The surface that the binder covered was a patch of loops and strands on its target, an archaeal NUDIX domain-containing protein. The binder, a 70-residue minibinder, lay across it with its first helix and the loops on either side. Every structure and outcome described here was computed, and no binding was measured.

Target sequence: MVVETLRKKLGNFTPQNGIYGRDAAVCVLFNSSLELLLMKRTENPRDPWSGQISFPGGHFEPDDVYLHNTAMRELKEETGIQNAEIIGALNVHHPRNSPEMYVYPFICYRENFDGVRPQSGEVEYFLTPKIYELKVEKREIKIKKISFLEDCFLYKGEVIWGMTFRIINEILGLFQDH

Starting binder: MIDLSKYDKKDLQFYLIDLIEKLEQGGLKFSVNSESRLGYEYIQELSKKELREEIARVKKAIEEIEKEEQ

Folding the sequences together gives this model.
Amino acid sequence: MVVETLRKKLGNFTPQNGIYGRDAAVCVLFNSSLELLLMKRTENPRDPWSGQISFPGGHFEPDDVYLHNTAMRELKEETGIQNAEIIGALNVHHPRNSPEMYVYPFICYRENFDGVRPQSGEVEYFLTPKIYELKVEKREIKIKKISFLEDCFLYKGEVIWGMTFRIINEILGLFQDH
Amino acid sequence: MIDLSKYDKKDLQFYLIDLIEKLEQGGLKFSVNSESRLGYEYIQELSKKELREEIARVKKAIEEIEKEEQ
């Protein structure tokens, strides 16, 4: 079982206090069909990076205390899913040239995604790709009429790139055991 | 002033995207989905005239890199 393999490879994690203004967390949620829960974020004309495909997640808030609580709070706020089992933590990620910003991914599990729905104005719709069907591609991305080439995954007409791609790629790397 | 010679083409393209957003919208938001924060605080200090000048400077730097790739 892929989830059990991940559990064994990641081991137990130690809760980590968040730092307000520096830290963010995302919830990498799997279900029993090995689907990931991803979100098409609403485009915001004042944010040229908006409208991407991403995991549920957001900035640490002081009341969260620990970063895994940030991931669970954001999951609930954005999707309506009240709880999920935390399987483990991945490595911290950073945006390009932004070593001062930390994004902590937590791998989570729930039997199914029943009842998921956009809970905030930041989520347009959900995507549920099976992780073993994602293959690395290259595509041209265009933002503000600037074109650049990115490694990505393609799913149902959407391009999954940037930090979301890097997190998924790290997970795929964990399966390389033979 | 940011030393553009320290950055690769993609870094400069991402910086250019942020500069254009600031010029066009008068503001620039940073979120967990932002792929770059290069020069973020510096961009906030620039007037519209200075933003146009910086955009031109970055475009020229990108063009020079593209010529070297040929």

Each design added mutations to the incumbent, the best binder so far, and was compared with it. Mutated residues always belong to the binder, and the partners they touched belong to the target.

Design 1 made Leu16→Glu and Asp18→Asn in the first helix. Leu16 had rested against the target's Ile146, and Asp18 had hydrogen-bonded to Trp49. The pair was predicted to be helpful, and this design became the incumbent. Glu16 and Asn18 kept the same partners, so the contacts did not explain the gain.

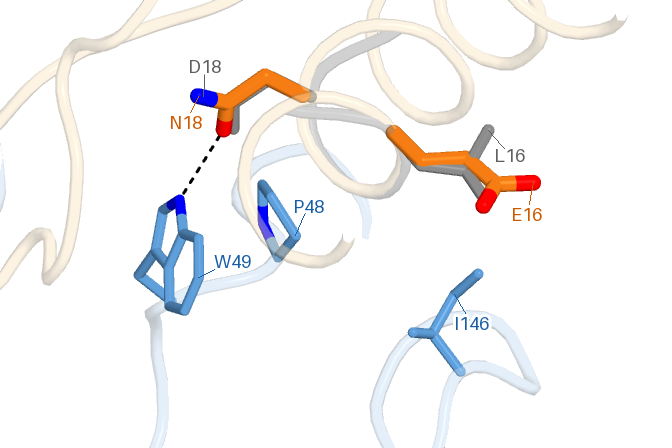
Asp18→Asn and Leu16→Glu are shown by the target's Pro48, Trp49 and Ile146, with old side chains gray, new ones orange and target residues blue. The close-ups each come from a single predicted structure, whose polar contacts are dashed; some don't hold up in repeat predictions, and the text doesn't count them.

Design 2 combined Ile20→Trp in the helix with Ser34→Arg in the following loop. Ile20 had lain against the target's Lys144 and Ile146, and Ser34 against Trp49. These mutations were predicted to be very harmful. No reliable binding arrangement emerged, perhaps because one or both of the larger side chains lacked room.

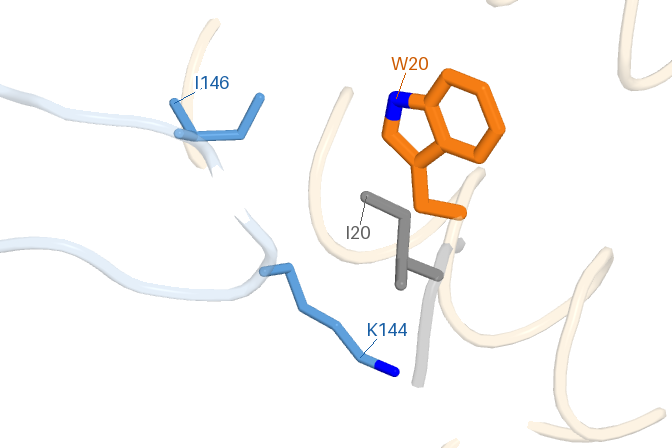
Ile20→Trp is shown with the target's Lys144 and Ile146.

Design 3 carried Ile17→Phe and Glu21→Gln. Ile17 had nestled among the target's Pro48, Trp49, Ile143, Ile146 and Phe148, while Glu21 had touched Arg46 and Pro48 and formed a salt bridge with Lys144. The prediction was strongly harmful. Phe17 kept its hydrophobic neighbors and added Lys144, but Gln21 retained only Pro48. Further along the helix, the binder's Lys10 and Gln13 lost hydrogen bonds to the target's backbone, suggesting that the bulkier ring might have shifted the helix.

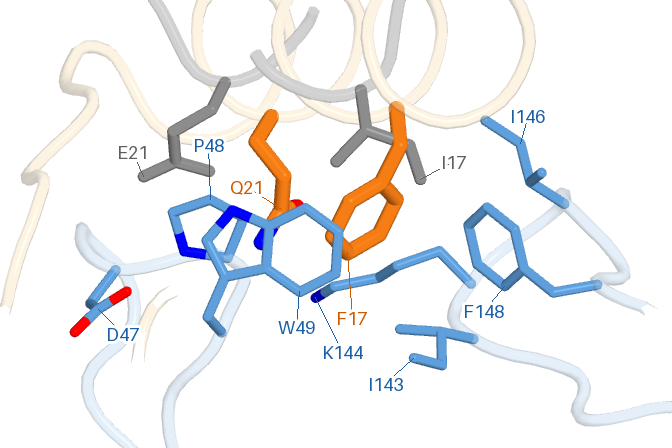
Ile17→Phe and Glu21→Gln are shown among the target's Pro48, Trp49, Lys144, Ile146 and Phe148.

Design 4 made Ser31→Asp and Glu35→Arg in the loop. Ser31 had only grazed the target's Asp47 and His59. Glu35 had packed against Trp49, Trp161 and Gly162, hydrogen-bonded to the backbones of Arg96 and Met163, and paired with Arg166. The combination was predicted to be severely harmful, and the binder found no dependable placement. Charge repulsion was plausible at both sites, since Asp31 would face Asp47 and Arg35 would face Arg166.

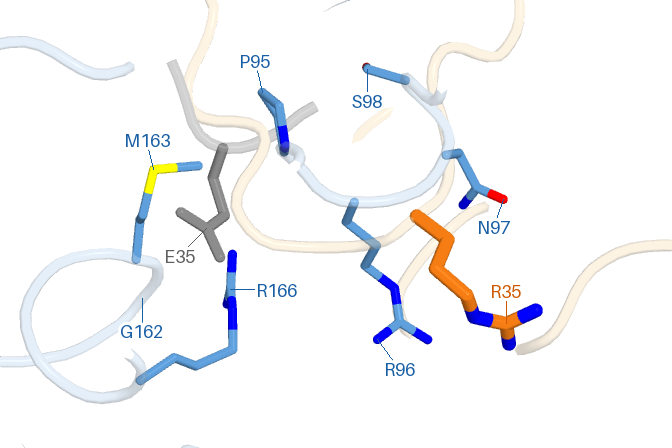
Glu35→Arg is shown near the target's Arg96, Met163 and Arg166, with the variant laid onto the earlier pose.

Design 5 paired Lys10→Tyr with Ser31→Thr. Lys10, in the helix, had leaned on the target's Arg96, bonded to the Leu149 backbone and formed a salt bridge with Glu150; Ser31 had been marginal. A large harmful effect was predicted. Tyr10 reached Phe148 and hydrogen-bonded to Glu150, but gave up the salt bridge and backbone bond, probably a poor exchange. Thr31 stayed marginal, and the binder's Tyr7 and Ile20 lost their packing.

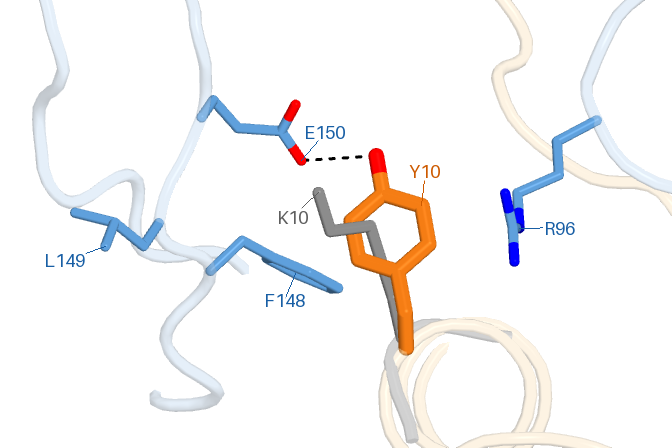
Lys10→Tyr is shown with the target's Arg96, Phe148, Leu149 and Glu150.

Design 6 joined Ile20→Trp to Ser34→Asp, replacing residues that had touched the target's Lys144 and Ile146, and its Trp49, respectively. This pairing was predicted to be highly harmful. Trp20 kept only Lys144, and the binder's Ile17 slipped off Phe148. Asp34 still met Trp49 but sat near Asp47, so repulsion may have compounded the poorer packing.

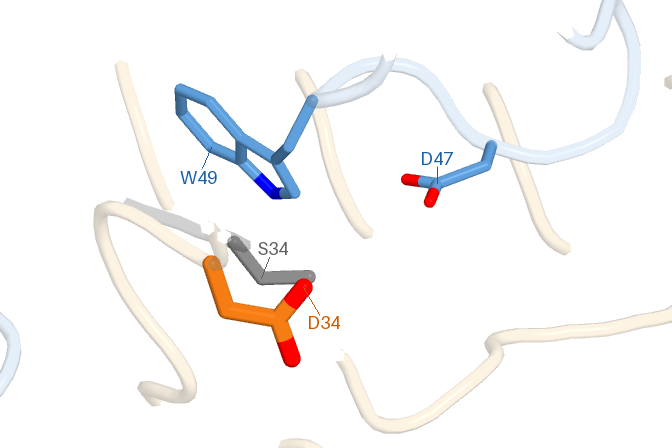
Ser34→Asp is shown beside the target's Asp47 and Trp49.

Design 7 introduced Phe14→Leu and Asn33→Ala. Phe14, in the helix, had sat among the target's Trp49, Arg96 and Phe148, and the backbone of Asn33 had bonded to Gln52. Together they were predicted to be very harmful. Leu14 kept the same neighbors, though it presumably filled the space less well than an aromatic ring. Ala33 made only faint contact, and the binder's Lys10 lost its bond to Leu149.

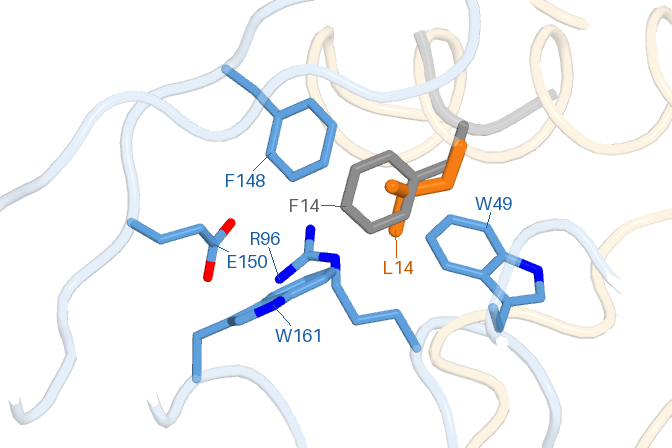
Phe14→Leu is shown among the target's Trp49, Arg96, Phe148 and Trp161.

Design 8 made Tyr7→Arg and Glu35→Asp. Tyr7, just before the helix, had rested on the target's Asn97, and Glu35 had reached Trp49, Trp161, Gly162 and Met163 as well as Arg96 and Arg166. The predicted effect was harmful by a wide margin. Arg7 scarcely met Asn97. Asp35 kept the Arg96 backbone bond and the Arg166 salt bridge but lost the rest, suggesting that charge could not make up for a shorter reach.

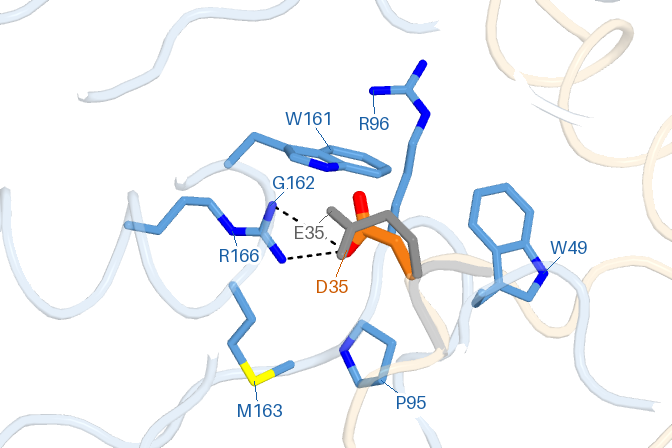
Glu35→Asp is shown with the target's Trp49, Trp161, Met163 and Arg166.

Design 9 tested Asp8→Gln and Asp11→Leu near the start of the helix. Both aspartates had formed salt bridges with the target's Arg96, and Asp11 had also hydrogen-bonded to Asn97. The mutations were predicted to be severely harmful, and the complex could not be modelled with confidence. Stripping both negative charges from around Arg96 was a likely cause.

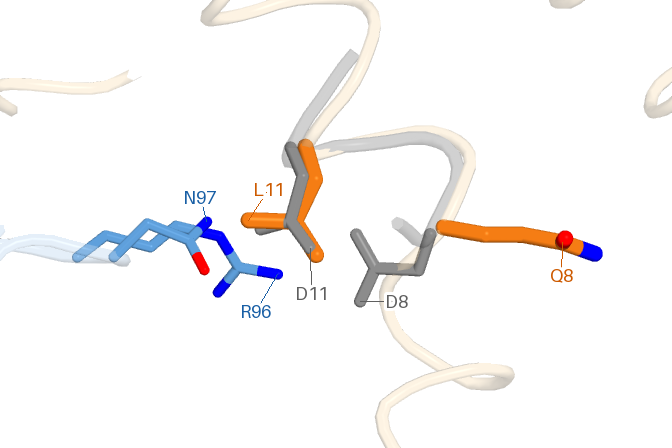
Asp11→Leu and Asp8→Gln are shown by the target's Arg96 and Asn97, with the variant laid onto the earlier pose.

Design 10 combined Phe14→Tyr with Leu38→Ile. Phe14 had packed against the target's Trp49, Arg96 and Phe148, while Leu38, in the loop, had brushed Asn97. This was predicted to be harmful, though less drastically. Tyr14 added a hydrogen bond to Glu150 and Ile38 settled onto Asn97, but the binder's Ile20 lost Ile146 and its Glu21 lost Arg46. Those losses may have outweighed the local gains.

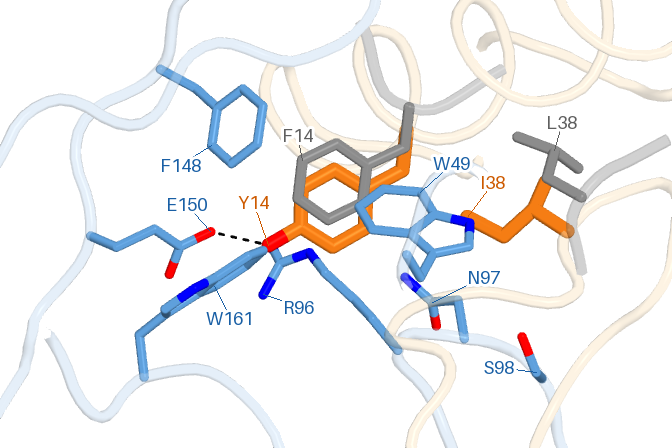
Phe14→Tyr and Leu38→Ile are shown with the target's Trp49, Asn97, Phe148 and Glu150.

Design 11 made Asp8→Asn, Phe14→Tyr, Glu21→Asn and Glu35→Gln. The three acids had formed salt bridges with the target's Arg96, Lys144 and Arg166, respectively, and Phe14 had lain against Trp49, Arg96 and Phe148. The set was predicted to be helpful and replaced the incumbent. Asn8 hydrogen-bonded to Arg96, Tyr14 to Glu150, and Asn21 to Lys144 and the backbones of Pro45 and Arg46. Gln35 lost the salt bridge but kept glutamate's packing and backbone bonds, adding a hydrogen bond to Gln52. Amides can donate hydrogen bonds as well as accept them, which may have suited these sites, although no single mutation could be credited.

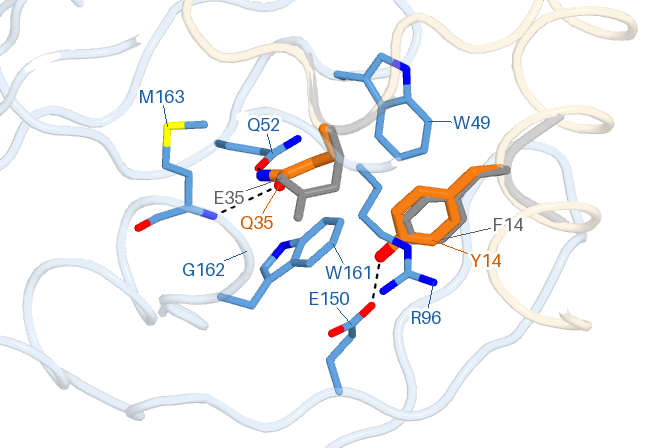
Glu35→Gln and Phe14→Tyr are shown with the target's Trp49, Gln52, Glu150 and Trp161.

Design 12 carried Glu24→Asp and Gln35→His. Glu24, in the helix, had paired with the target's Lys144, and Gln35 had occupied the site lined by Trp49, Gln52 and Trp161. The prediction was strongly harmful. Asp24 kept its salt bridge, but His35 held no stable contact, and the binder's Tyr7, Asn8 and Asp11 lost interactions with Arg96 or Asn97. The ring probably could not fit where the slender glutamine had.

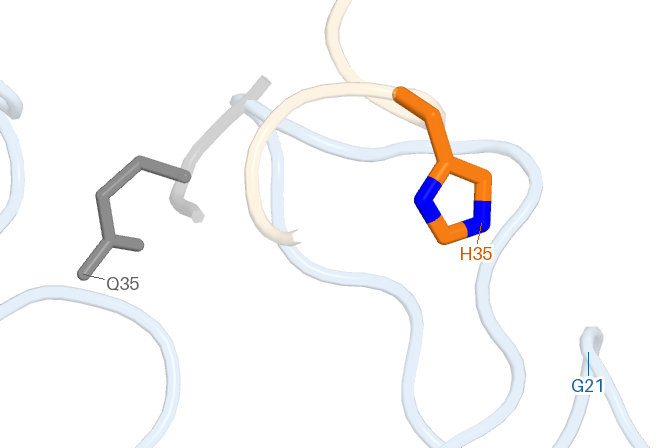
Gln35→His is shown with the target's Gly21, with the old binder laid onto the new pose.

Design 13 made Lys10→Ser, Asn18→Val, Ile20→Asn and Lys29→Met. Lys10 had engaged the target's Arg96, Leu149 and Glu150, Asn18 had bonded to Trp49, and Ile20 had touched Lys144 and Ile146. Lys29, in the loop, had packed against Arg46 and bonded to its backbone. The four were predicted to be very harmful, leaving no credible arrangement of the complex. A salt bridge, hydrogen bonds and hydrophobic packing were all at stake, so the blame could not be divided.

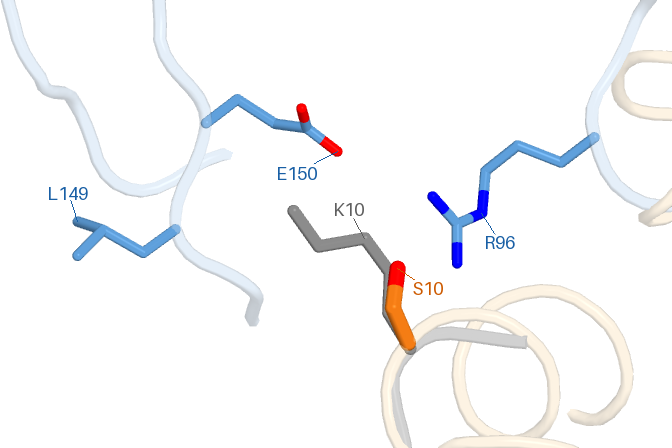
Lys10→Ser is shown near the target's Arg96, Leu149 and Glu150, with the variant laid onto the earlier pose.

Design 14 paired Ile20→Arg with Gln35→Tyr. Ile20 had lain on the target's Lys144 and Ile146, and Gln35 had packed against Trp49 and Trp161 while bonding to Gln52 and Met163. A large harmful effect was predicted, and the binder's position became uncertain. Arg20 may have been repelled by Lys144, and tyrosine was probably too bulky for position 35.

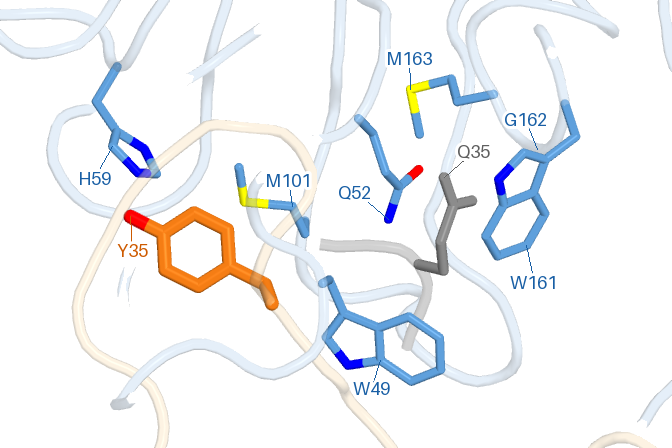
Gln35→Tyr is shown among the target's Trp49, Gln52, Trp161 and Met163, with the variant laid onto the earlier pose.

Design 15 made Tyr14→Phe and Glu16→Leu, both reversions. Tyr14 had touched the target's Trp49, Arg96 and Phe148 and bonded to Glu150, while Glu16 had rested on Ile146. The pair was predicted to be helpful, giving a new incumbent. Phe14 gave up the hydrogen bond but gained Trp161, and Leu16 stayed on Ile146. Nonpolar side chains plausibly suited these neighbors, which hinted that Tyr14 and Glu16 had been carried along earlier by their accompanying mutations.

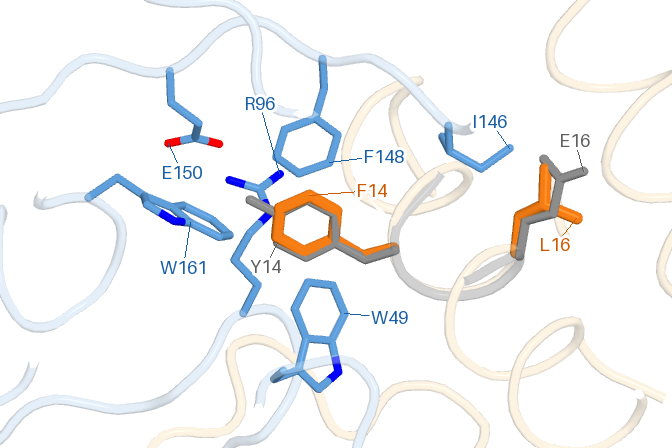
Tyr14→Phe and Glu16→Leu are shown with the target's Trp49, Ile146, Phe148 and Trp161.

Design 15 was the best overall, with a confidently modelled interface and a large predicted improvement over the start. It retained only Asp8→Asn, Asp18→Asn, Glu21→Asn and Glu35→Gln, each an acid replaced by an amide.

Final binder: MIDLSKYNKKDLQFYLINLINKLEQGGLKFSVNSQSRLGYEYIQELSKKELREEIARVKKAIEEIEKEEQ

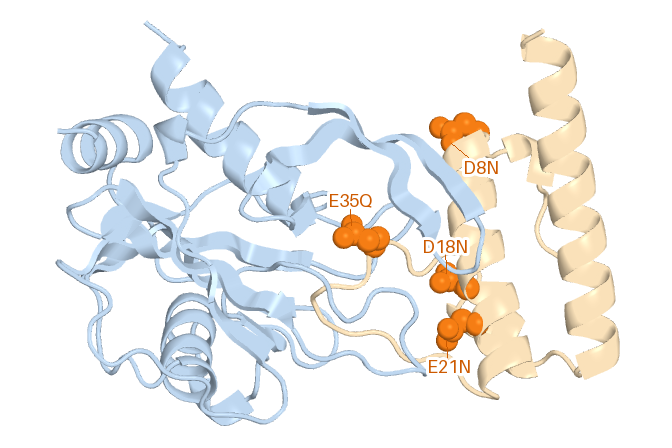
The final complex is shown with the target pale blue, the binder pale orange and the side chains that differ from the start as orange spheres.

The predictions favored a hydrophobic helix face, with the binder's Phe14, Leu16, Ile17 and Ile20 covering the target's Pro48, Trp49, Ile146 and Phe148. Around it they favored keeping Lys10 for the target's Glu150, Asp11 for Arg96 and Glu24 for Lys144, with asparagines at binder positions 8, 18 and 21 supplying hydrogen bonds. In the binder's loop they favored small serines at 31 and 34, Asn33, and above all a side chain of glutamine's length and shape at 35, reaching the target's Trp49, Gln52, Trp161 and Met163.

Because mutations always came in groups, the warnings were inferences. The predictions disfavored designs with larger residues at binder positions 17 or 20, leucine at 14, or a ring, arginine or aspartate at 35. They also weighed against placing acids near the target's Asp47, giving up the binder's Lys10, or leaving the target's Arg96 without an acidic partner.